The target was a bacterial plasmid stabilization protein: MSKYKIFETNRFLDDLEDVGSNLRKKIYNKIQNYAYPQLKINPYYGQNIKKLINYDPPTWRYRIGDYRLFYEIEQKENIIYIIAIEIRHKAY

The starting binder was a nanobody: EVQLVESGGGLVQAGGSLRLFCAASGFTFSKATMAWLRQAPGKRREWVAYIQRLGGTDYADSVRDRFTISRDNAKNTVSLQMNSLKPEDTAIYFCAANTSRKFRPRSLVDVFDHWGQGTQVTVSS

Computed backbone of the complex, before any changes:
């Protein structure tokens, strides 16, 4: 059973809308089908999860292809706030 | 003025179904996350479901697979289809909205900055 609840912030949704309609649907489907099921069970540890150094409040990153999903955890109520998504190509 | 007006509550036998509606006005509905929360007698208000502006949803474990949240941006309405109702679902159900970009409180209840008056749902055994 999932332990955590996902709440998508308006900042994350703004980021997602900036991607463009076709890529947005593909990325969001991957997030919903692969990232969220994993995060809801254990957002601290697992494949593709990294805690970022020197972030206040503490921030984690989930890697999914060329995208990085950023989130914060409110442990008292088991809430995962999805705060941003970043789309990057390191070739440049 | 922001208004959220719930309807569709009532008395239903266990195993039955109800559909709640919320009519919204006074803000840009298509940009808000909409939610249903509930408060049973003697208990704290709890989150039931939300639907964000792109259609993504999440549910409390206690209602997952029984309840479905949906929205109609053309009509400024959000609804909650409640199936296989149990006596434990008895509560006042509130429509709520999150319009903030940055607010991340310690409770999921506190993320919602606008609330309706609520509609009573009573499930008899």
């Amino acid at each position: 059973m999932s332990k955590y609840k996902i709440f998508e912030t308006n900042r994350f949704l703004d980021d997602l809308e900036d991607v463009g309609s076709n890529l947005r649907k593909k990325i969001y489907n991957k997030i919903q089908n692969y990232a969220y099921p994993q995060l809801k069970i254990n957002p601290y540890y697992g494949q593709n999860i990294k805690k970022l150094i020197n972030y206040d409040p503490p921030t984690w990153r989930y890697r999914i292809g060329d995208y990085r999903l950023f989130y914060e955890i409110e442990q008292k109520e088991n809430i995962i706030y999805i705060i941003a998504i970043e789309i990057r190509h390191k070739a440049y | 003025e922001v208004q959220l007006v719930e309807s569709g509550g009532g008395l239903v036998q266990a195993g039955g179904s109800l559909r709640l509606f919320c009519a919204a006005s006074g803000f840009t509905f298509s940009k808000a996350t909409m939610a249903w929360l509930r408060q049973a007698p003697g208990k704290r208000r709890e989150w039931v479901a939300y639907i964000q502006r792109l259609g993504g949803t999440d549910y409390a474990d206690s209602v997952r697979d029984r309840f479905t949240i949906s929205r109609d941006n053309a009509k400024n309405t959000v609804s909650l289809q409640m199936n296989s109702l149990k006596p434990e679902d008895t509560a006042i159900y509130f429509c709520a909205a999150n319009t903030s970009r940055k607010f991340r409180p310690r409770s999921l209840v506190d993320v919602f900055d606008h609330w309706g008056q609520g509609t009573q749902v009573t499930v008899s055994s």

The site combined a strand surface around target Ile6, Phe7 and Tyr81 with a helix carrying Asn10, Arg11, Leu13, Asp14 and Glu17. The binder approached it mainly through CDR2 and CDR3. Numbering is sequential along each chain and follows no antibody scheme. Every structure and binding outcome here came from computation, not experiment.

## Mutant 1

Tyrosine in place of Arg101, in CDR3, scored level with the starting design, which remained the current lead. Arginine had formed a salt bridge with target Asp14 while sitting near the positive target Arg11. Tyrosine hydrogen-bonded to Asp14 instead, so the losses of attraction and repulsion may have cancelled.

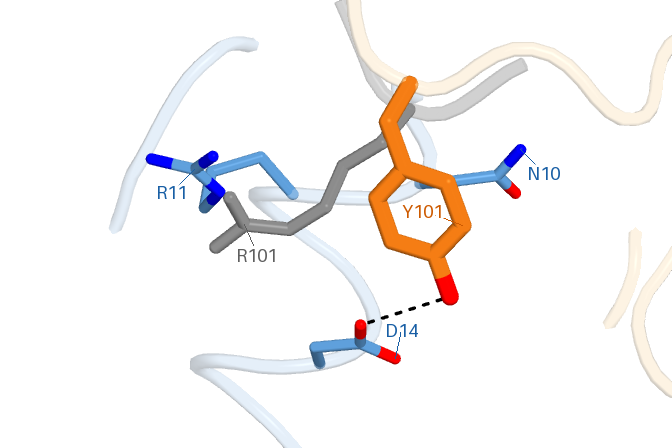
Tyrosine (new, orange) in place of Arg101 (old, gray), with target Asn10, Arg11 and Asp14 (blue). In every panel, a dashed line is a polar contact in that particular model; a bond that most other predictions lack is treated as absent in the text.

## Mutant 2

Threonine in place of Gln52, glutamate in place of Arg53 and tyrosine in place of Leu54 were together predicted to impair binding. No reliable pose emerged for this CDR2 mutant. Arg53 had paired with target Asp14 and Glu17, which would plausibly repel glutamate, though that change was not isolated.

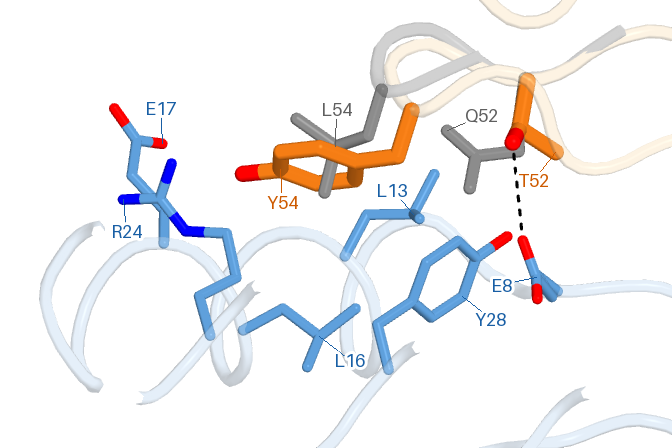
Tyrosine in place of Leu54 and threonine in place of Gln52, with target Glu8, Leu13 and Glu17.

## Mutant 3

With threonine in place of Tyr50, the design came out behind in the prediction. This CDR2 tyrosine had rested against target Ile6 and Phe7 and hydrogen-bonded to the Ile6 backbone. Threonine was probably too short for that, but the mutant's placement was uncertain.

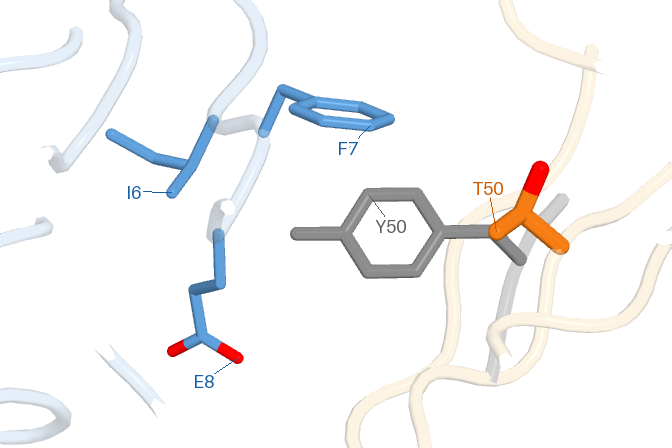
Threonine in place of Tyr50, with target Ile6, Phe7 and Glu8.

## Mutant 4

Lysine in place of Gln52 was expected to reduce affinity sharply. Glutamine had lain against target Glu8 and Leu13. A long, charged side chain may have fitted poorly despite the nearby acid, although no dependable pose was available to check.

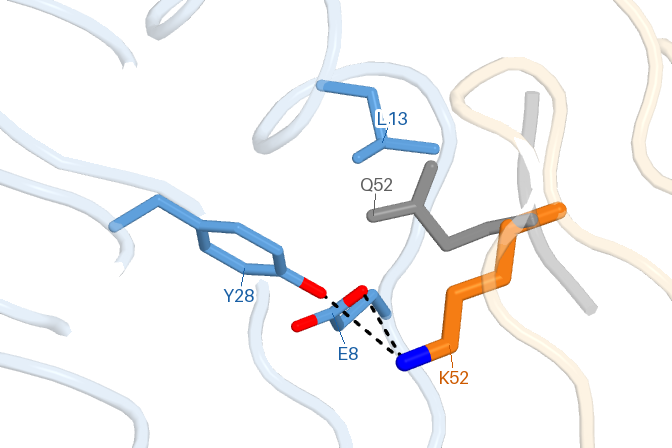
Lysine in place of Gln52, with target Glu8, Leu13 and Tyr28.

## Mutant 5

Methionine in place of Gln52, isoleucine in place of Asp58 and proline in place of Arg104 left predicted binding about the same and were not kept. Salt bridges from binder Asp58 to target Lys40 and from binder Arg104 to target Glu72 disappeared. In a shifted pose, methionine and isoleucine met target Phe7, while proline met target Thr9, Tyr81 and Ile83. New nonpolar contact may have offset the lost charge pairs.

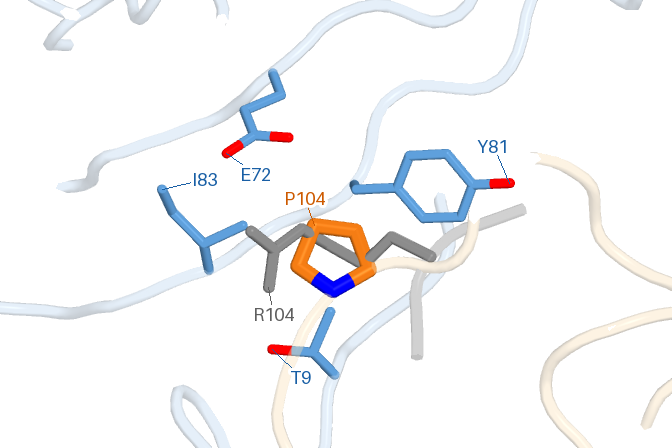
Proline in place of Arg104, with target Thr9, Glu72, Tyr81 and Ile83.

## Mutant 6

Glycine in place of Leu54 scored below the current lead. Leucine had covered Leu13, Leu16 and Glu17 on the target helix. The mutant could not be placed with confidence, but removing that cover was a likely cost.

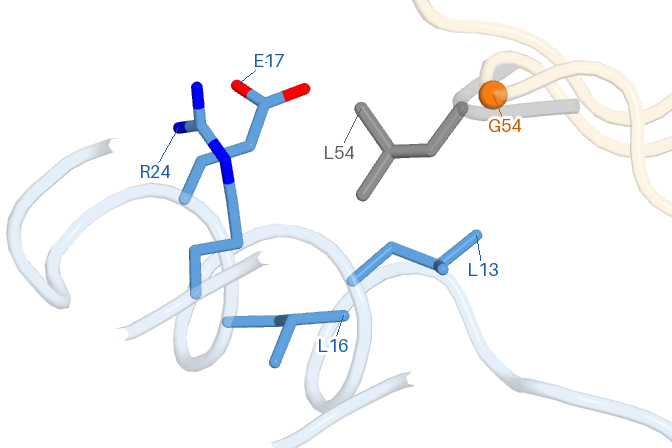
Glycine in place of Leu54, with target Leu13, Leu16 and Glu17.

## Mutant 7

Leucine in place of Gly56 and leucine in place of Phe103 were predicted to improve binding, making this the current lead. In CDR2, glycine had only grazed target Tyr28 and Gln32, whereas Leu56 settled against target Ile6 and Glu8. Binder Gln52 also gained a hydrogen bond to the Ile6 backbone. Position 103 made no lasting contact before or after, suggesting, without proving, that Leu56 mattered more.

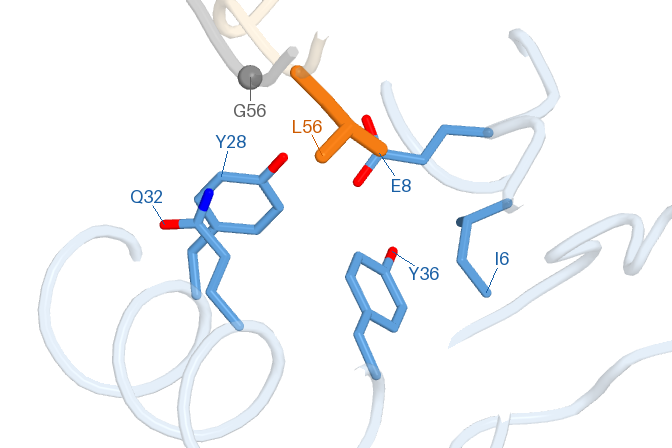
Leucine in place of Gly56, with target Ile6, Glu8, Tyr28 and Gln32.

## Mutant 8

Alanine in place of Gln52 came out ahead in the prediction and was carried forward. Glutamine's hydrogen bonds to the backbone of target Ile6 and Glu8 vanished, and alanine only brushed Glu8. However, binder Tyr50 and Phe112 gained contact with target Phe7, and binder Ser107 hydrogen-bonded to target Glu77. The smaller residue perhaps let the surrounding interface seat better.

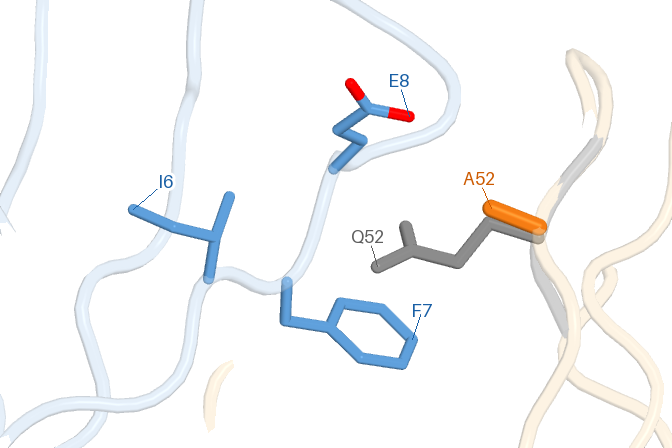
Alanine in place of Gln52, with target Ile6, Phe7 and Glu8.

## Mutant 9

Asparagine in place of Ser100, arginine in place of Lys102 and arginine in place of Pro105 were expected to reduce affinity. Position 100 kept its backbone hydrogen bond to target Asn10, but neither new arginine found a steady partner, and proline's backbone bond to target Tyr81 was lost. Target Glu72 switched its salt bridge from binder Arg104 to Arg106, suggesting a rearranged CDR3.

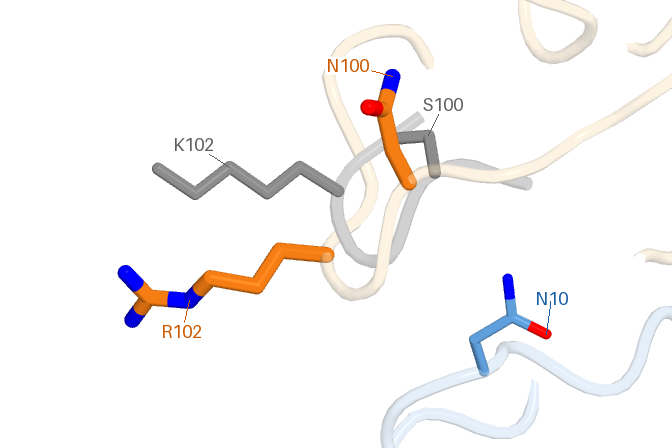
Asparagine in place of Ser100 and arginine in place of Lys102, with target Asn10.

## Mutant 10

On its own, asparagine in place of Ser100 scored far below the current lead. The backbone bond to target Asn10 persisted, but binder Arg104 left target Tyr81 and binder Ser107 lost its bond to target Glu77. The cost seemed to arise further along the loop.

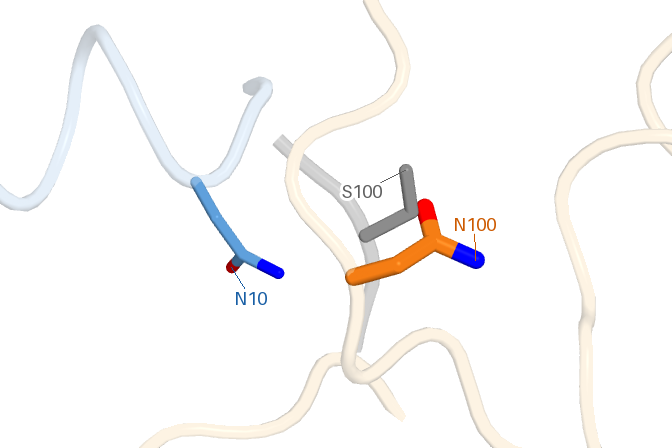
Asparagine in place of Ser100, with target Asn10.

## Mutant 11

Phenylalanine in place of Tyr50, glutamine in place of Arg101 and glutamine in place of Leu108 were predicted to impair binding severely. Without its hydroxyl, position 50 lost the hydrogen bond to target Ile6. Position 101 traded its salt bridge with target Asp14 for a hydrogen bond, and position 108 lost target Phe7 and Glu77. Any of these could have contributed.

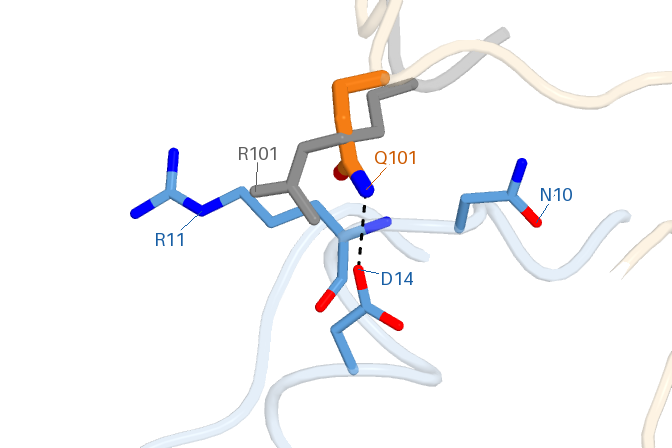
Glutamine in place of Arg101, with target Asn10, Arg11 and Asp14.

## Mutant 12

Glycine in place of Asp58, asparagine in place of Ser100 and arginine in place of Pro105 scored above the current lead, and all were kept. Asp58 had by now only skimmed target Lys5. Neither Gly58 nor Arg105 held a steady contact, while Asn100 retained the backbone bond to target Asn10.

Binder Asp61 gained a salt bridge with target Lys5, and binder Arg101 a backbone bond with target Arg11, although binder Arg104 lost its contacts. Both CDR3 changes had appeared in losing mutants, so their effect may have depended on context, or Gly58 may have outweighed them.

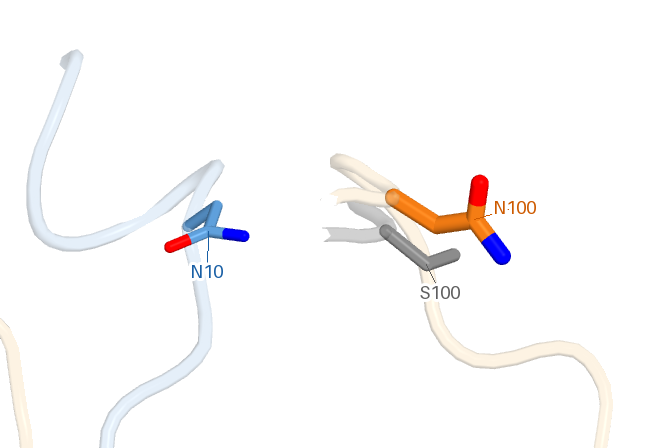
Asparagine in place of Ser100, with target Asn10.

## Mutant 13

Phenylalanine in place of Leu54 made no clear difference to the prediction, and leucine stayed. The ring kept leucine's contacts with target Leu13 and Tyr28 and added Leu16, Glu17 and Arg24. Leucine apparently already supplied enough hydrophobic cover.

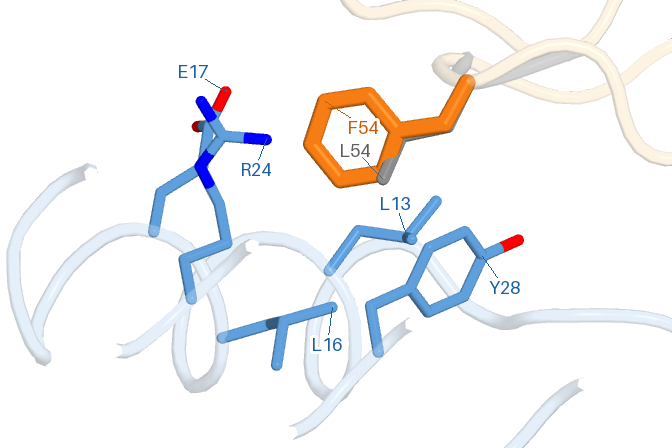
Phenylalanine in place of Leu54, with target Leu13, Leu16, Glu17, Arg24 and Tyr28.

## Mutant 14

Glycine in place of Leu56, a reversion, came out far behind in the prediction. Contact with target Ile6 and Glu8 disappeared at this position. This isolated Leu56 and supported the inference that its packing drove the gain in mutant 7.

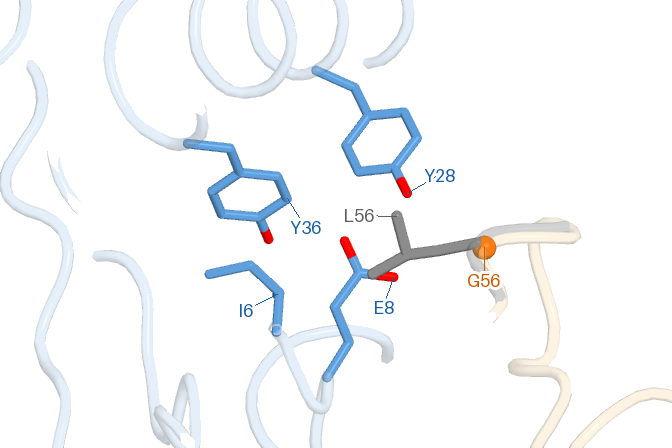
Glycine in place of Leu56, with target Ile6, Glu8, Tyr28 and Tyr36.

## Mutant 15

Tryptophan in place of Tyr50, aspartate in place of Arg53 and phenylalanine in place of Arg106 were expected to reduce affinity greatly. The original residues had bonded, respectively, to the target's Ile6 backbone, its helix and its Tyr81. Crowding by tryptophan or repulsion of aspartate was plausible, but no trustworthy pose distinguished the causes.

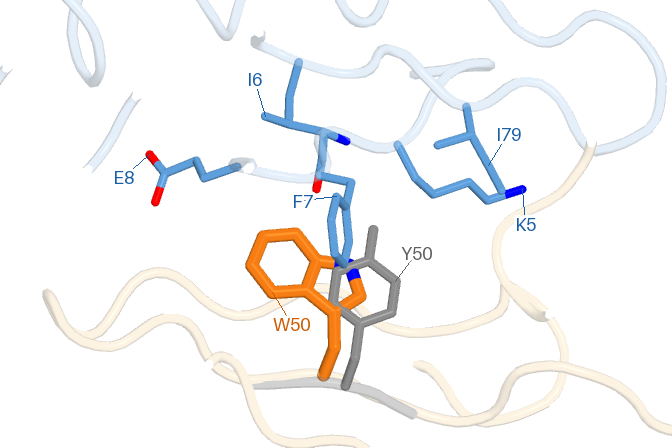
Tryptophan in place of Tyr50, with target Lys5, Ile6 and Phe7.

## Mutant 16

Methionine in place of Arg53 with tyrosine in place of Leu103 scored below the current lead. Methionine still touched target Leu13 but gave up the bonds to Asn10, Asp14 and Glu17. Tyrosine kept leucine's contacts with target Thr9 and Tyr81, adding Ile83 and a hydrogen bond to Glu72. The lost salt bridges probably outweighed those additions.

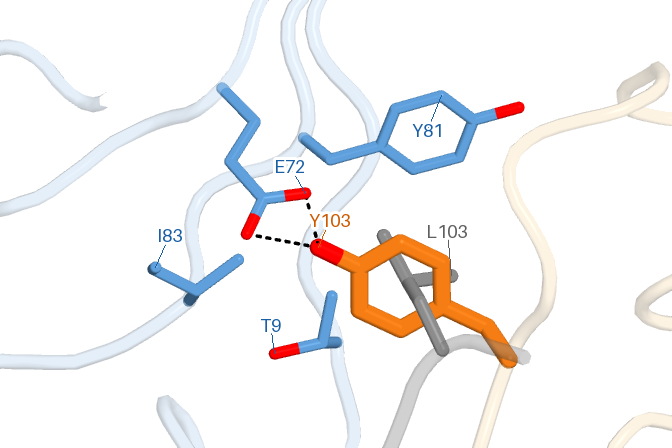
Tyrosine in place of Leu103, with target Thr9, Glu72, Tyr81 and Ile83.

## Mutant 17

Threonine in place of Lys31, in CDR1, was predicted to impair binding heavily. Lysine had only lightly touched target Asn10 and Glu17, and threonine still grazed Asn10, so direct contacts did not explain the drop. Binder Arg53 and Asn98 both lost hydrogen bonds to target Asn10, hinting at an indirect effect.

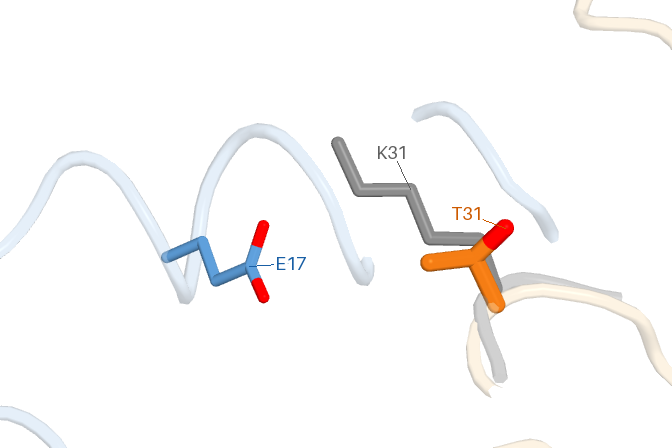
Threonine in place of Lys31, with target Glu17.

## Mutant 18

Proline in place of Leu103 scored about even with the current lead and was not adopted. Leucine's contacts with target Thr9 and Tyr81 were lost, but binder Arg105 reached target Glu72 and Tyr81, possibly compensating.

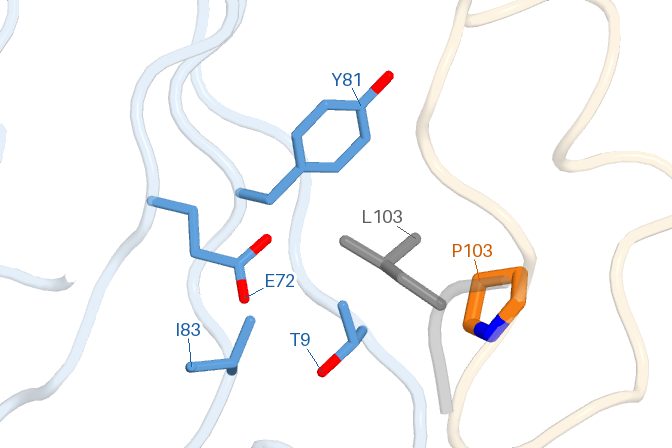
Proline in place of Leu103, with target Thr9, Glu72 and Tyr81.

## Mutant 19

Methionine in place of Leu108 left expected affinity essentially unchanged, so leucine remained. Both CDR3 residues lay against target Phe7 and made a backbone bond to target Glu77. Methionine also reached target Ile79 and Tyr81, but either hydrophobic side chain seemed sufficient.

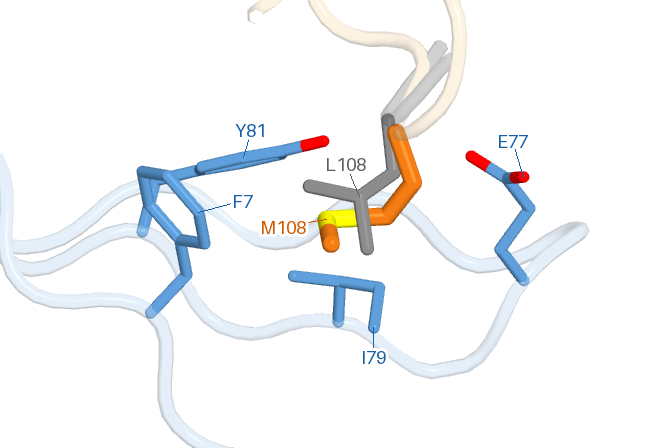
Methionine in place of Leu108, with target Phe7, Glu77, Ile79 and Tyr81.

## The resulting design

Mutant 12 was the best overall, scoring far above the start with a confidently predicted interface. It carried Ala52, Leu56, Gly58, Asn100, Leu103 and Arg105.

Its sequence was: EVQLVESGGGLVQAGGSLRLFCAASGFTFSKATMAWLRQAPGKRREWVAYIARLGLTGYADSVRDRFTISRDNAKNTVSLQMNSLKPEDTAIYFCAANTNRKLRRRSLVDVFDHWGQGTQVTVSS

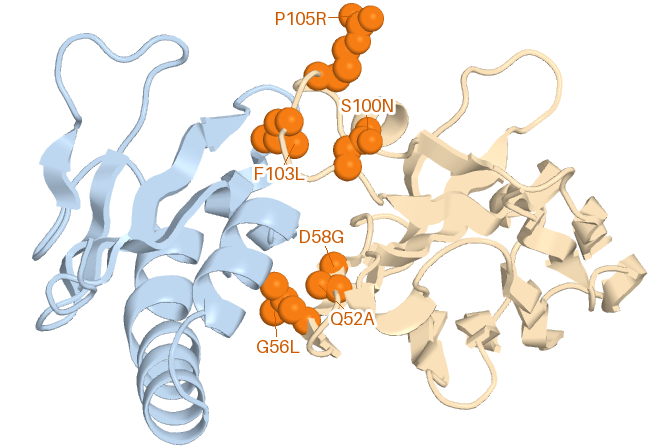
The whole final complex, with the target pale blue, the binder pale orange and side chains differing from the start as orange spheres.

## What the predictions favored

On the target strands, the predictions favored hydrophobic cover. Binder Tyr50, Leu108, Val111 and Phe112 surrounded target Phe7, with the tyrosine also bonding to the target Ile6 backbone. Binder Leu56, against target Ile6 and Glu8, was the best-supported added contact, while position 52 did best as a small alanine.

At the target helix, they favored positive residues at binder positions 31 and 53, near the acidic patch, and leucine or phenylalanine at 54. CDR3 supplied backbone hydrogen bonds and tolerated tyrosine at 101, proline at 103 and methionine at 108, though extra contacts alone brought no predicted gain.

The predictions argued against glycine at binder positions 54 or 56, lysine at 52, threonine at 31 or 50, and asparagine at 100 on its own. Every combination that replaced binder Tyr50 or Arg53 also scored below its lead, making both worth preserving.